How do you cover a protein surface where greasy side chains sit among exposed backbone groups and charges? A binder has to bury the former without leaving the latter short of the hydrogen bonds that water supplies. This site on purine-nucleoside phosphorylase poses that problem across a short strand and its neighboring helices and loops.

Target sequence: MIIISACLCGINCKYNGGNNLRKDIKDLFDQGKAVLVCPENLGELPTPRSAREIVGGTGKDVLEGRARVISAEGKDSTKEFLEGAEKTLEIAKKVGAKVAILKAKSPSCGCGWIYDGTFSGKLIKGNGVTAELLSKKGIKVYNEDNFKEEEWGEL

Starting minibinder, 67 residues: QTVKEFGDELFDGLTEEEAYEKAKALYEEYISALENGTAYLYSPREQGILSRAMQAYSFLRARRLNQ

Backbone model:
Amino acid sequence: MIIISACLCGINCKYNGGNNLRKDIKDLFDQGKAVLVCPENLGELPTPRSAREIVGGTGKDVLEGRARVISAEGKDSTKEFLEGAEKTLEIAKKVGAKVAILKAKSPSCGCGWIYDGTFSGKLIKGNGVTAELLSKKGIKVYNEDNFKEEEWGEL
Amino acid sequence: QTVKEFGDELFDGLTEEEAYEKAKALYEEYISALENGTAYLYSPREQGILSRAMQAYSFLRARRLNQ
């Protein structure tokens, strides 16, 4: 079982009510290989919702209490992001997931690159809150641009 | 059944088949609301419960497909 961001499979749970459908990733769900998650909805943020960025660092800094997840309007959603990440880890453990494919650049799901908290489109190296928590617990995290199915032959 | 009836104990006490049917029904409710632009009619907590149902449905569906 692979943990997959639901928006990559065409579920309209993106902050603006859209999706990030990738047909190759949706095929994994169609084949019965995917458990769908939306960590922001799991943490009780609604669809639609204001966009958020991590302010003060990366997902690691959020997990360590040094950074916050903030909307452009100043609404603090750090608690919801932490709760959603923890709920995602719980299901990953329950299903024995070794791999996740999470939406790139998301403040929750971002793997490798995230927005810098200035709401300007500028990226920094780092993980979102959920991506960091899963990675810290030994789950291999990919995004939609770097996943490599040949590395999953043992799934 | 609606999300308002189930709270945090979404699948407690159910057989696997009962959990599958409940998760499927809640998943379909959630997908419909998202596609129709009516998800805002659910509270953030209710949407969280529906998202948990989506996750459960995807897992239970995968098990049935792989049997």
């Amino acid at each position: 079982m692979i943990i997959i961001s639901a928006c990559l499979c065409g579920i309209n749970c993106k902050y603006n009510g859209g999706n990030n459908l990738r047909k190759d990733i949706k095929d994994l769900f169609d084949q019965g290989k995917a458990v769908l998650v939306c960590p922001e909805n799991l943490g009780e943020l609604p669809t639609p919702r204001s966009a958020r960025e991590i302010v003060g660092g990366t997902g690691k800094d959020v997990l360590e209490g040094r950074a916050r997840v903030i909307s452009a309007e100043g609404k603090d959603s750090t608690k919801e992001f932490l709760e959603g990440a923890e709920k995602t880890l719980e299901i990953a453990k329950k299903v024995g997931a070794k791999v996740a494919i999470l939406k790139a650049k998301s403040p929750s799901c971002g793997c490798g690159w995230i927005y810098d908290g200035t709401f300007s489109g500028k990226l920094i190296k780092g993980n979102g809150v959920t991506a960091e928590l899963l990675s810290k617990k030994g789950i291999k995290v990919y995004n939609e641009d770097n996943f490599k199915e040949e590395e999953w032959g043992e799934l | 059944q609606t999300v308002k009836e189930f709270g945090d104990e979404l699948f407690d006490g159910l057989t696997e088949e009962e959990a599958y049917e409940k998760a499927k029904a809640l998943y379909e409710e959630y997908i419909s609301a998202l596609e129709n632009g009516t998800a805002y009619l659910y509270s953030p907590r209710e949407q969280g419960i529906l998202s948990r149902a989506m996750q459960a449905y995807s897992f239970l569906r995968a098990r049935r497909l792989n049997q």

The binder lays its second helix along the site, with further contacts from its first. All structures and effects on binding here are computed, not measured. Each mutant is built on the running best and compared with it, and swaps always name binder residues.

Q: What does R45Y+G48Q+A62Y+N66Q do to the second helix?

A: Predicted affinity decreases. Binder Q48 gains a hydrogen bond to the backbone of target L45, but position 45 lets go of target E44, and positions 62 and 66 both leave target G32. The binder shifts and loses first-helix contacts, which may outweigh the gains.

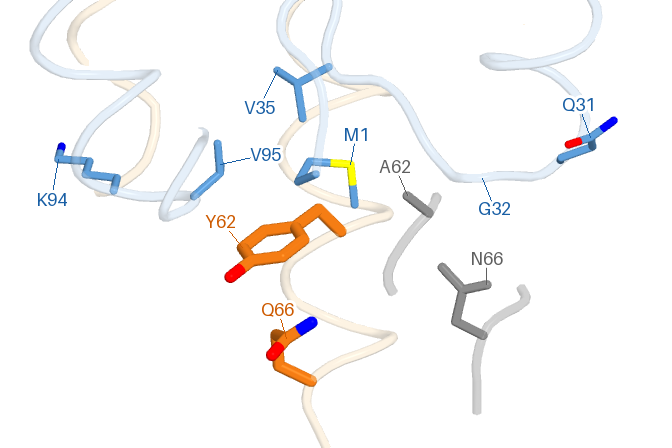
A62Y and N66Q near target M1, G32 and V95, with old side chains gray, new ones orange and target residues blue. Here and below, any dashes link polar atoms that lie close in one sampled model; the text follows the consensus of the predictions, so the two can differ.

Q: How does Y40F+F59L+A62P+L65I fare?

A: The predicted effect is negative. Binder positions 59 and 62 both lose target M1, and binder N66 loses its hydrogen bond to target G32. Proline cannot donate a helical hydrogen bond, so it may unsettle the end of the second helix.

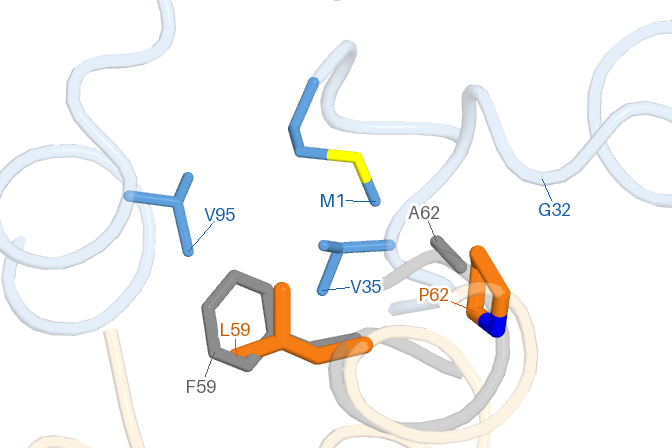
F59L and A62P beside target M1, G32, V35 and V95.

Q: What happens with M54V alone?

A: Predicted affinity holds steady. From the middle of the second helix, methionine reaches target A6, I11, L36 and V37, while valine keeps only L36. Binder Q55 picks up target V35, perhaps compensating. The starting design remains the running best.

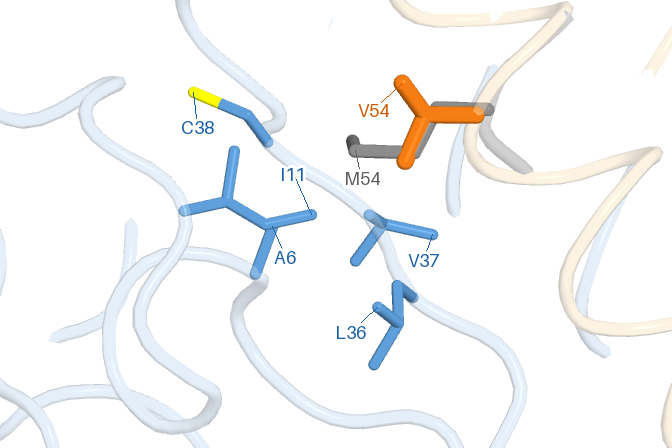
M54V facing target A6, I11, L36 and V37.

Q: And Y30W+Q47R+R52Y+Q55Y?

A: The predicted effect is neutral, and the mutant is set aside. Binder Y55 adds target V35 and V95 to the I91 contact that glutamine makes. However, binder W30 loses the hydrogen bond to target N41, and binder Y52 only grazes target L42. Gains and losses may cancel.

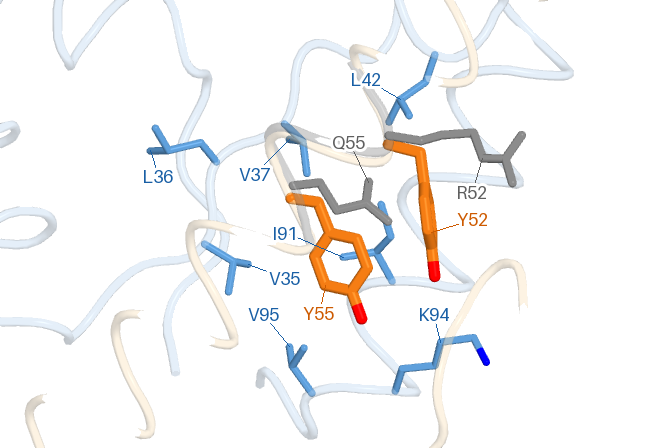
Q55Y and R52Y near target V35, L42, I91 and V95.

Q: What does R52Y do by itself?

A: Predicted affinity increases, making this mutant the running best. Arginine at this second-helix position rests against target L42, whereas tyrosine spans both L42 and I91. An uncharged side chain probably suits these hydrophobic neighbors better.

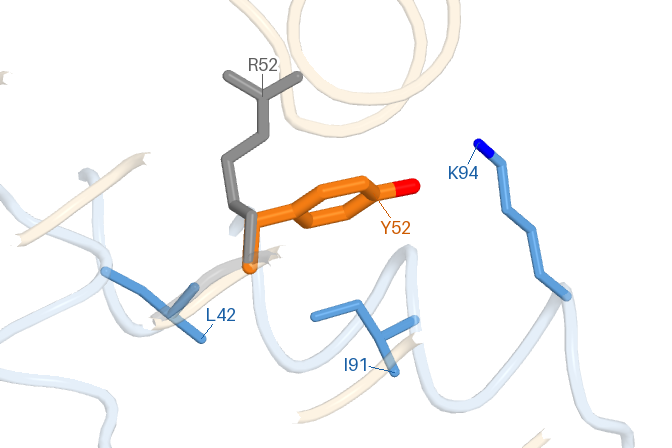
R52Y beside target L42, I91 and K94.

Q: From there, what comes of Y52V+Q55Y+S58V+F59V?

A: The predicted effect is strongly negative. The original residues cover the target's strand at V35 and L36, along with nearby L42 and I91. The mutant cannot be placed reliably on the target, so contacts cannot tell us which swap is responsible.

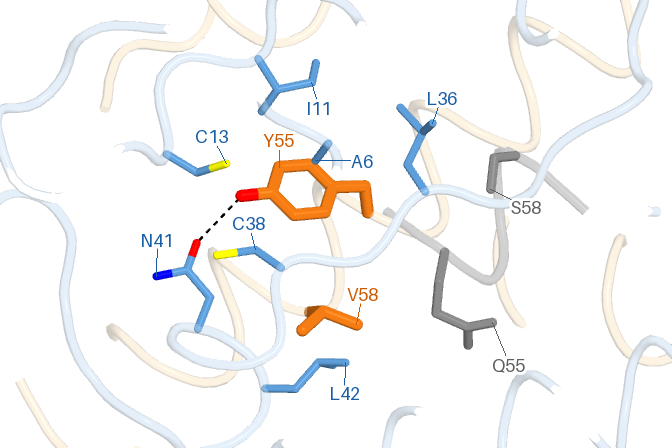
Q55Y and S58V, drawn with target I11, L36, C38 and L42.

Q: How about Q55A+S58T+F59Y+L65M?

A: The predicted effect is positive, and all four swaps join Y52 in the running best. Binder A55 still touches target I91, binder T58 retains the hydrogen bond to the backbone of target L36, and binder Y59 still covers target M1, V35 and V95. Binder M65 settles against target Q31 and G32, where leucine hardly makes contact.

Elsewhere, binder F6 now meets target I91 and V95, and binder L34 reaches target C13. This broader packing may explain the gain, though no single swap can take the credit.

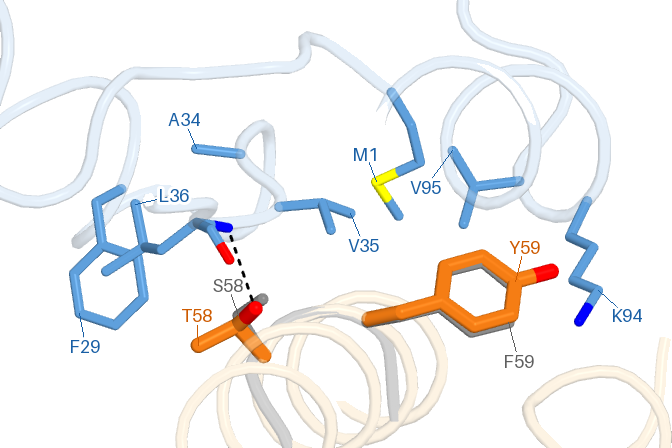
S58T and F59Y against target M1, F29, V35, L36 and V95.

Q: What follows from F6Q+Y40V+Y52M+M54W?

A: Predicted affinity decreases sharply. Binder Q6 gives up phenylalanine's hold on target I91, K94 and V95, and binder M52 lacks the hydrogen bond that tyrosine makes to target K94 in the running best. Binder W54 gains target C13 and C38 and a bond to the backbone of target L36, but these do not rescue the mutant.

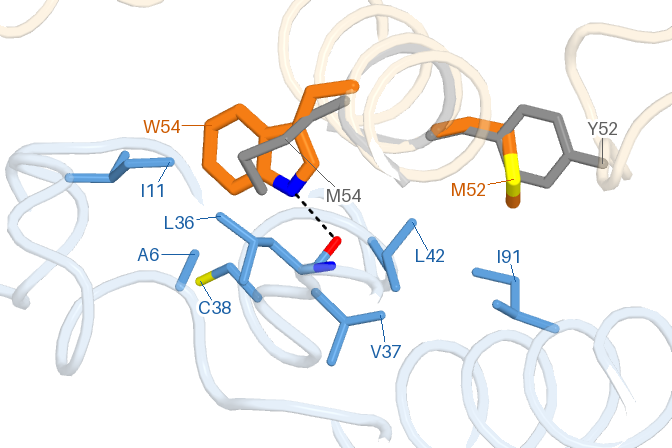
M54W and Y52M among target A6, I11, L36, L42 and I91.

Q: Where does G7W+G48K+M54Y+A62D lead?

A: To a large decrease in predicted affinity, with no trustworthy bound structure to inspect. Aspartate puts a charge where alanine touches target M1 and G32, and tyrosine puts a rigid ring in methionine's hydrophobic niche. Either could hurt, as could replacing the glycines.

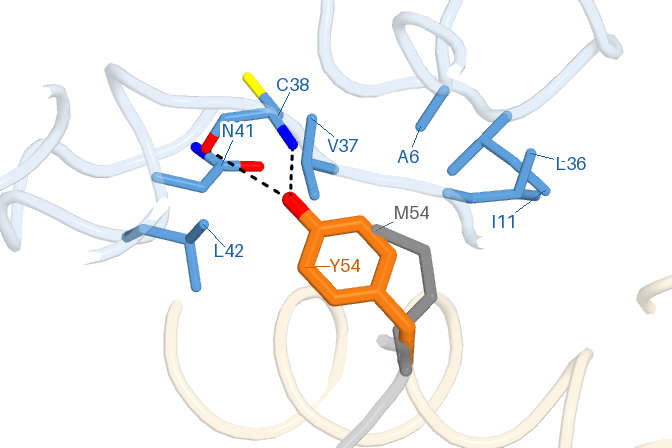
M54Y, drawn with target A6, I11, L36 and V37.

Q: What is the effect of K4D?

A: Predicted affinity is essentially unchanged, and the swap is not kept. Neither lysine nor aspartate at this loop position makes lasting contact with the target, which is probably why the charge can be reversed.

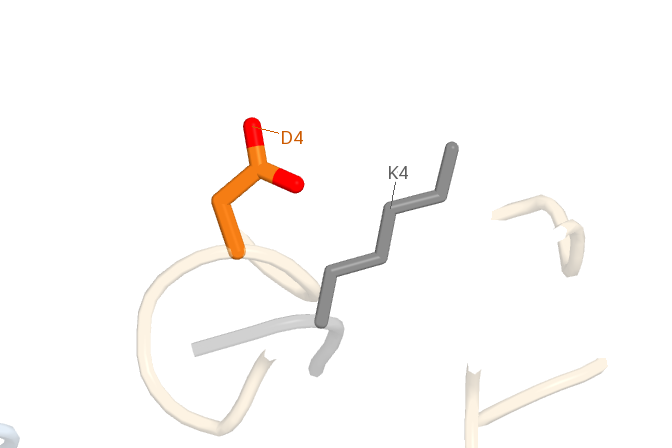
K4D, with no target residue close enough to draw.

Q: How does G48A+M54F+Y59V+A62L compare?

A: Its predicted effect is strongly negative. Binder A48 and L62 gain some packing, but binder F54 loses target V37 and binder V59 loses target M1. The hydrogen bond from binder Y52 to target K94 also disappears. Redistributing bulk along the helix may spoil its fit.

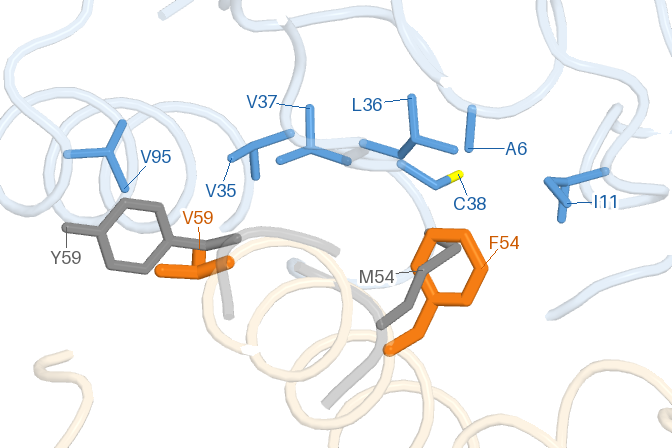
M54F and Y59V near target A6, I11, V35, L36 and V95.

Q: What about Y52R+A55I+T58S+Y59F?

A: Predicted affinity decreases steeply. The binder shifts: position 55 moves from target I91 to L36, V37 and C38, position 52 turns to target N41, and first-helix contacts are lost. Three swaps restore starting residues, so suspicion falls on the branched isoleucine, although it is not tested alone.

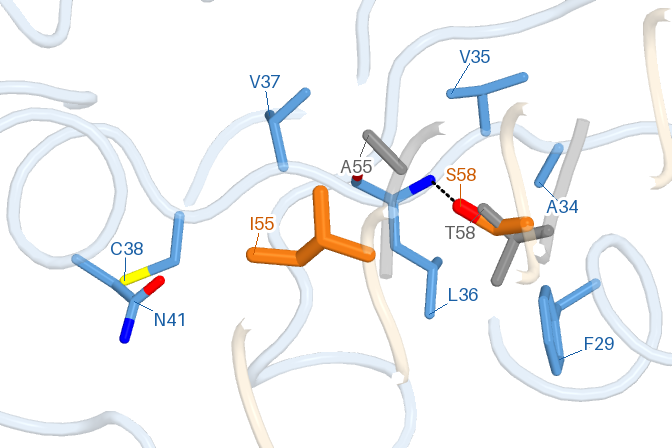
T58S and A55I beside target F29, V35, L36, V37 and C38.

Q: What does L41K do?

A: The predicted effect is neutral, so leucine stays. This position lies in the loop between the binder's helices, and neither side chain engages the target consistently.

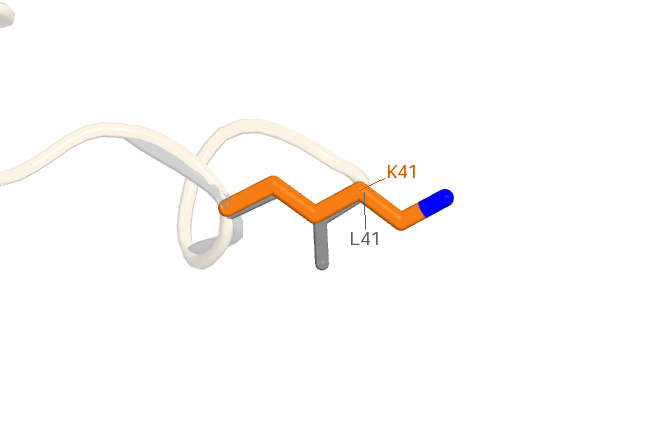
L41K, with no target residue within drawing range.

Q: What happens with Y52V alone?

A: Predicted affinity stays about level, and the running best keeps tyrosine. Valine holds on to target L42 but loses target I91 and the hydrogen bond to target K94. Those contacts therefore look dispensable, and the earlier gain from R52Y may owe more to removing arginine than to adding a ring.

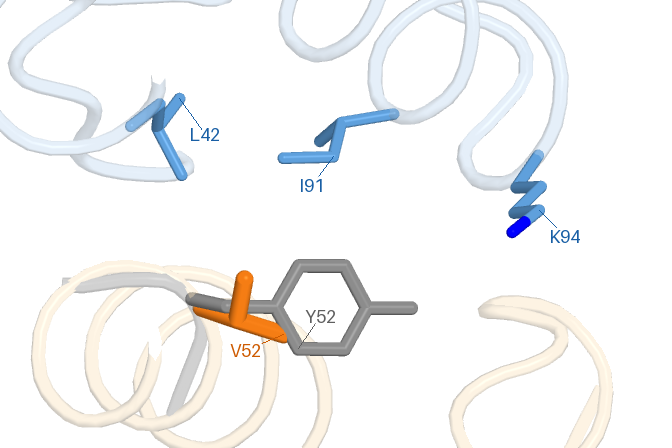
Y52V near target L42, I91 and K94.

Q: And G48M?

A: There is little change in predicted affinity, and glycine stays. Glycine only brushes target N41 and L42, while methionine reaches from the second helix to target L42, E44 and K87. Binder S51 loses target N41, possibly offsetting the extra packing.

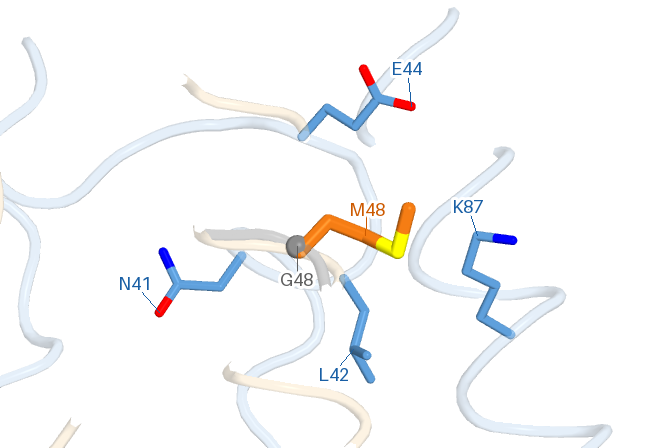
G48M among target N41, L42, E44 and K87.

Q: How does E5K+F6L+Q47R+S51E turn out?

A: The predicted effect is negative. Binder E51 forms hydrogen bonds to target C38 and N41, and binder R47 keeps one to target T47. Yet binder Y30 loses its bond to target N41, and loop positions 5 and 6 nearly release target K94, with position 6 also leaving target I91 and V95. The new polar contacts apparently do not cover these losses.

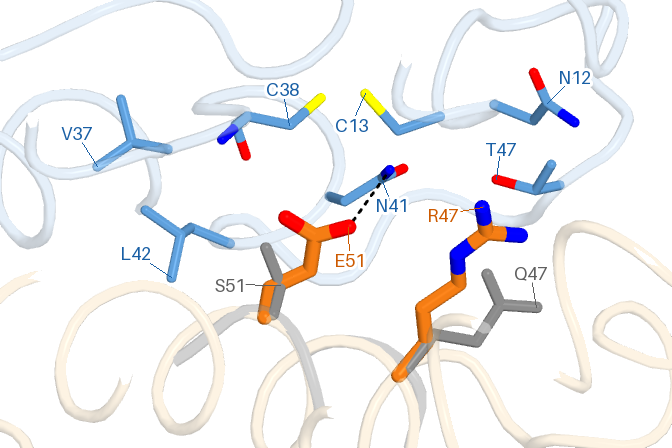
S51E and Q47R beside target C38, N41, L42 and T47.

The best design overall carries R52Y+Q55A+S58T+F59Y+L65M. Its predicted affinity is higher than that of the start, and its interface is modelled with confidence.

Final sequence: QTVKEFGDELFDGLTEEEAYEKAKALYEEYISALENGTAYLYSPREQGILSYAMAAYTYLRARRMNQ

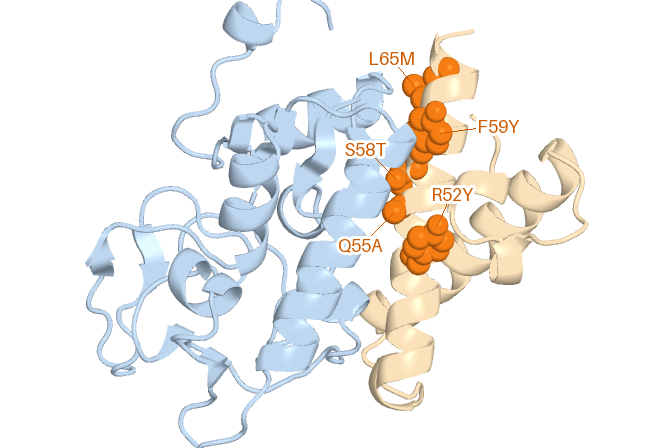
The final complex, with the target pale blue, the binder pale orange and side chains that differ from the start as orange spheres.

For this target, the predictions favor a helix that presents mostly uncharged side chains to the hydrophobic strand and its neighbors. Binder position 52 does better with tyrosine than arginine, and valine serves about as well as tyrosine. Position 54 accepts methionine or valine. The favored combination further along has a small residue at 55, threonine at 58 bonding to the backbone of target L36, an aromatic ring at 59, alanine at 62 and methionine at 65. Around this core, the best model rests binder F6 on target I91 and V95 and anchors the first helix through binder Y30, I31 and L34.

The warnings are less certain because they come from combined swaps. Aromatic rings at binder position 54, aliphatic residues at 59, and replacements for binder F6 or A62 appear only in mutants with lower predicted affinity. The predictions also disfavor gaining new contacts at the cost of shifting the binder or loosening its first helix.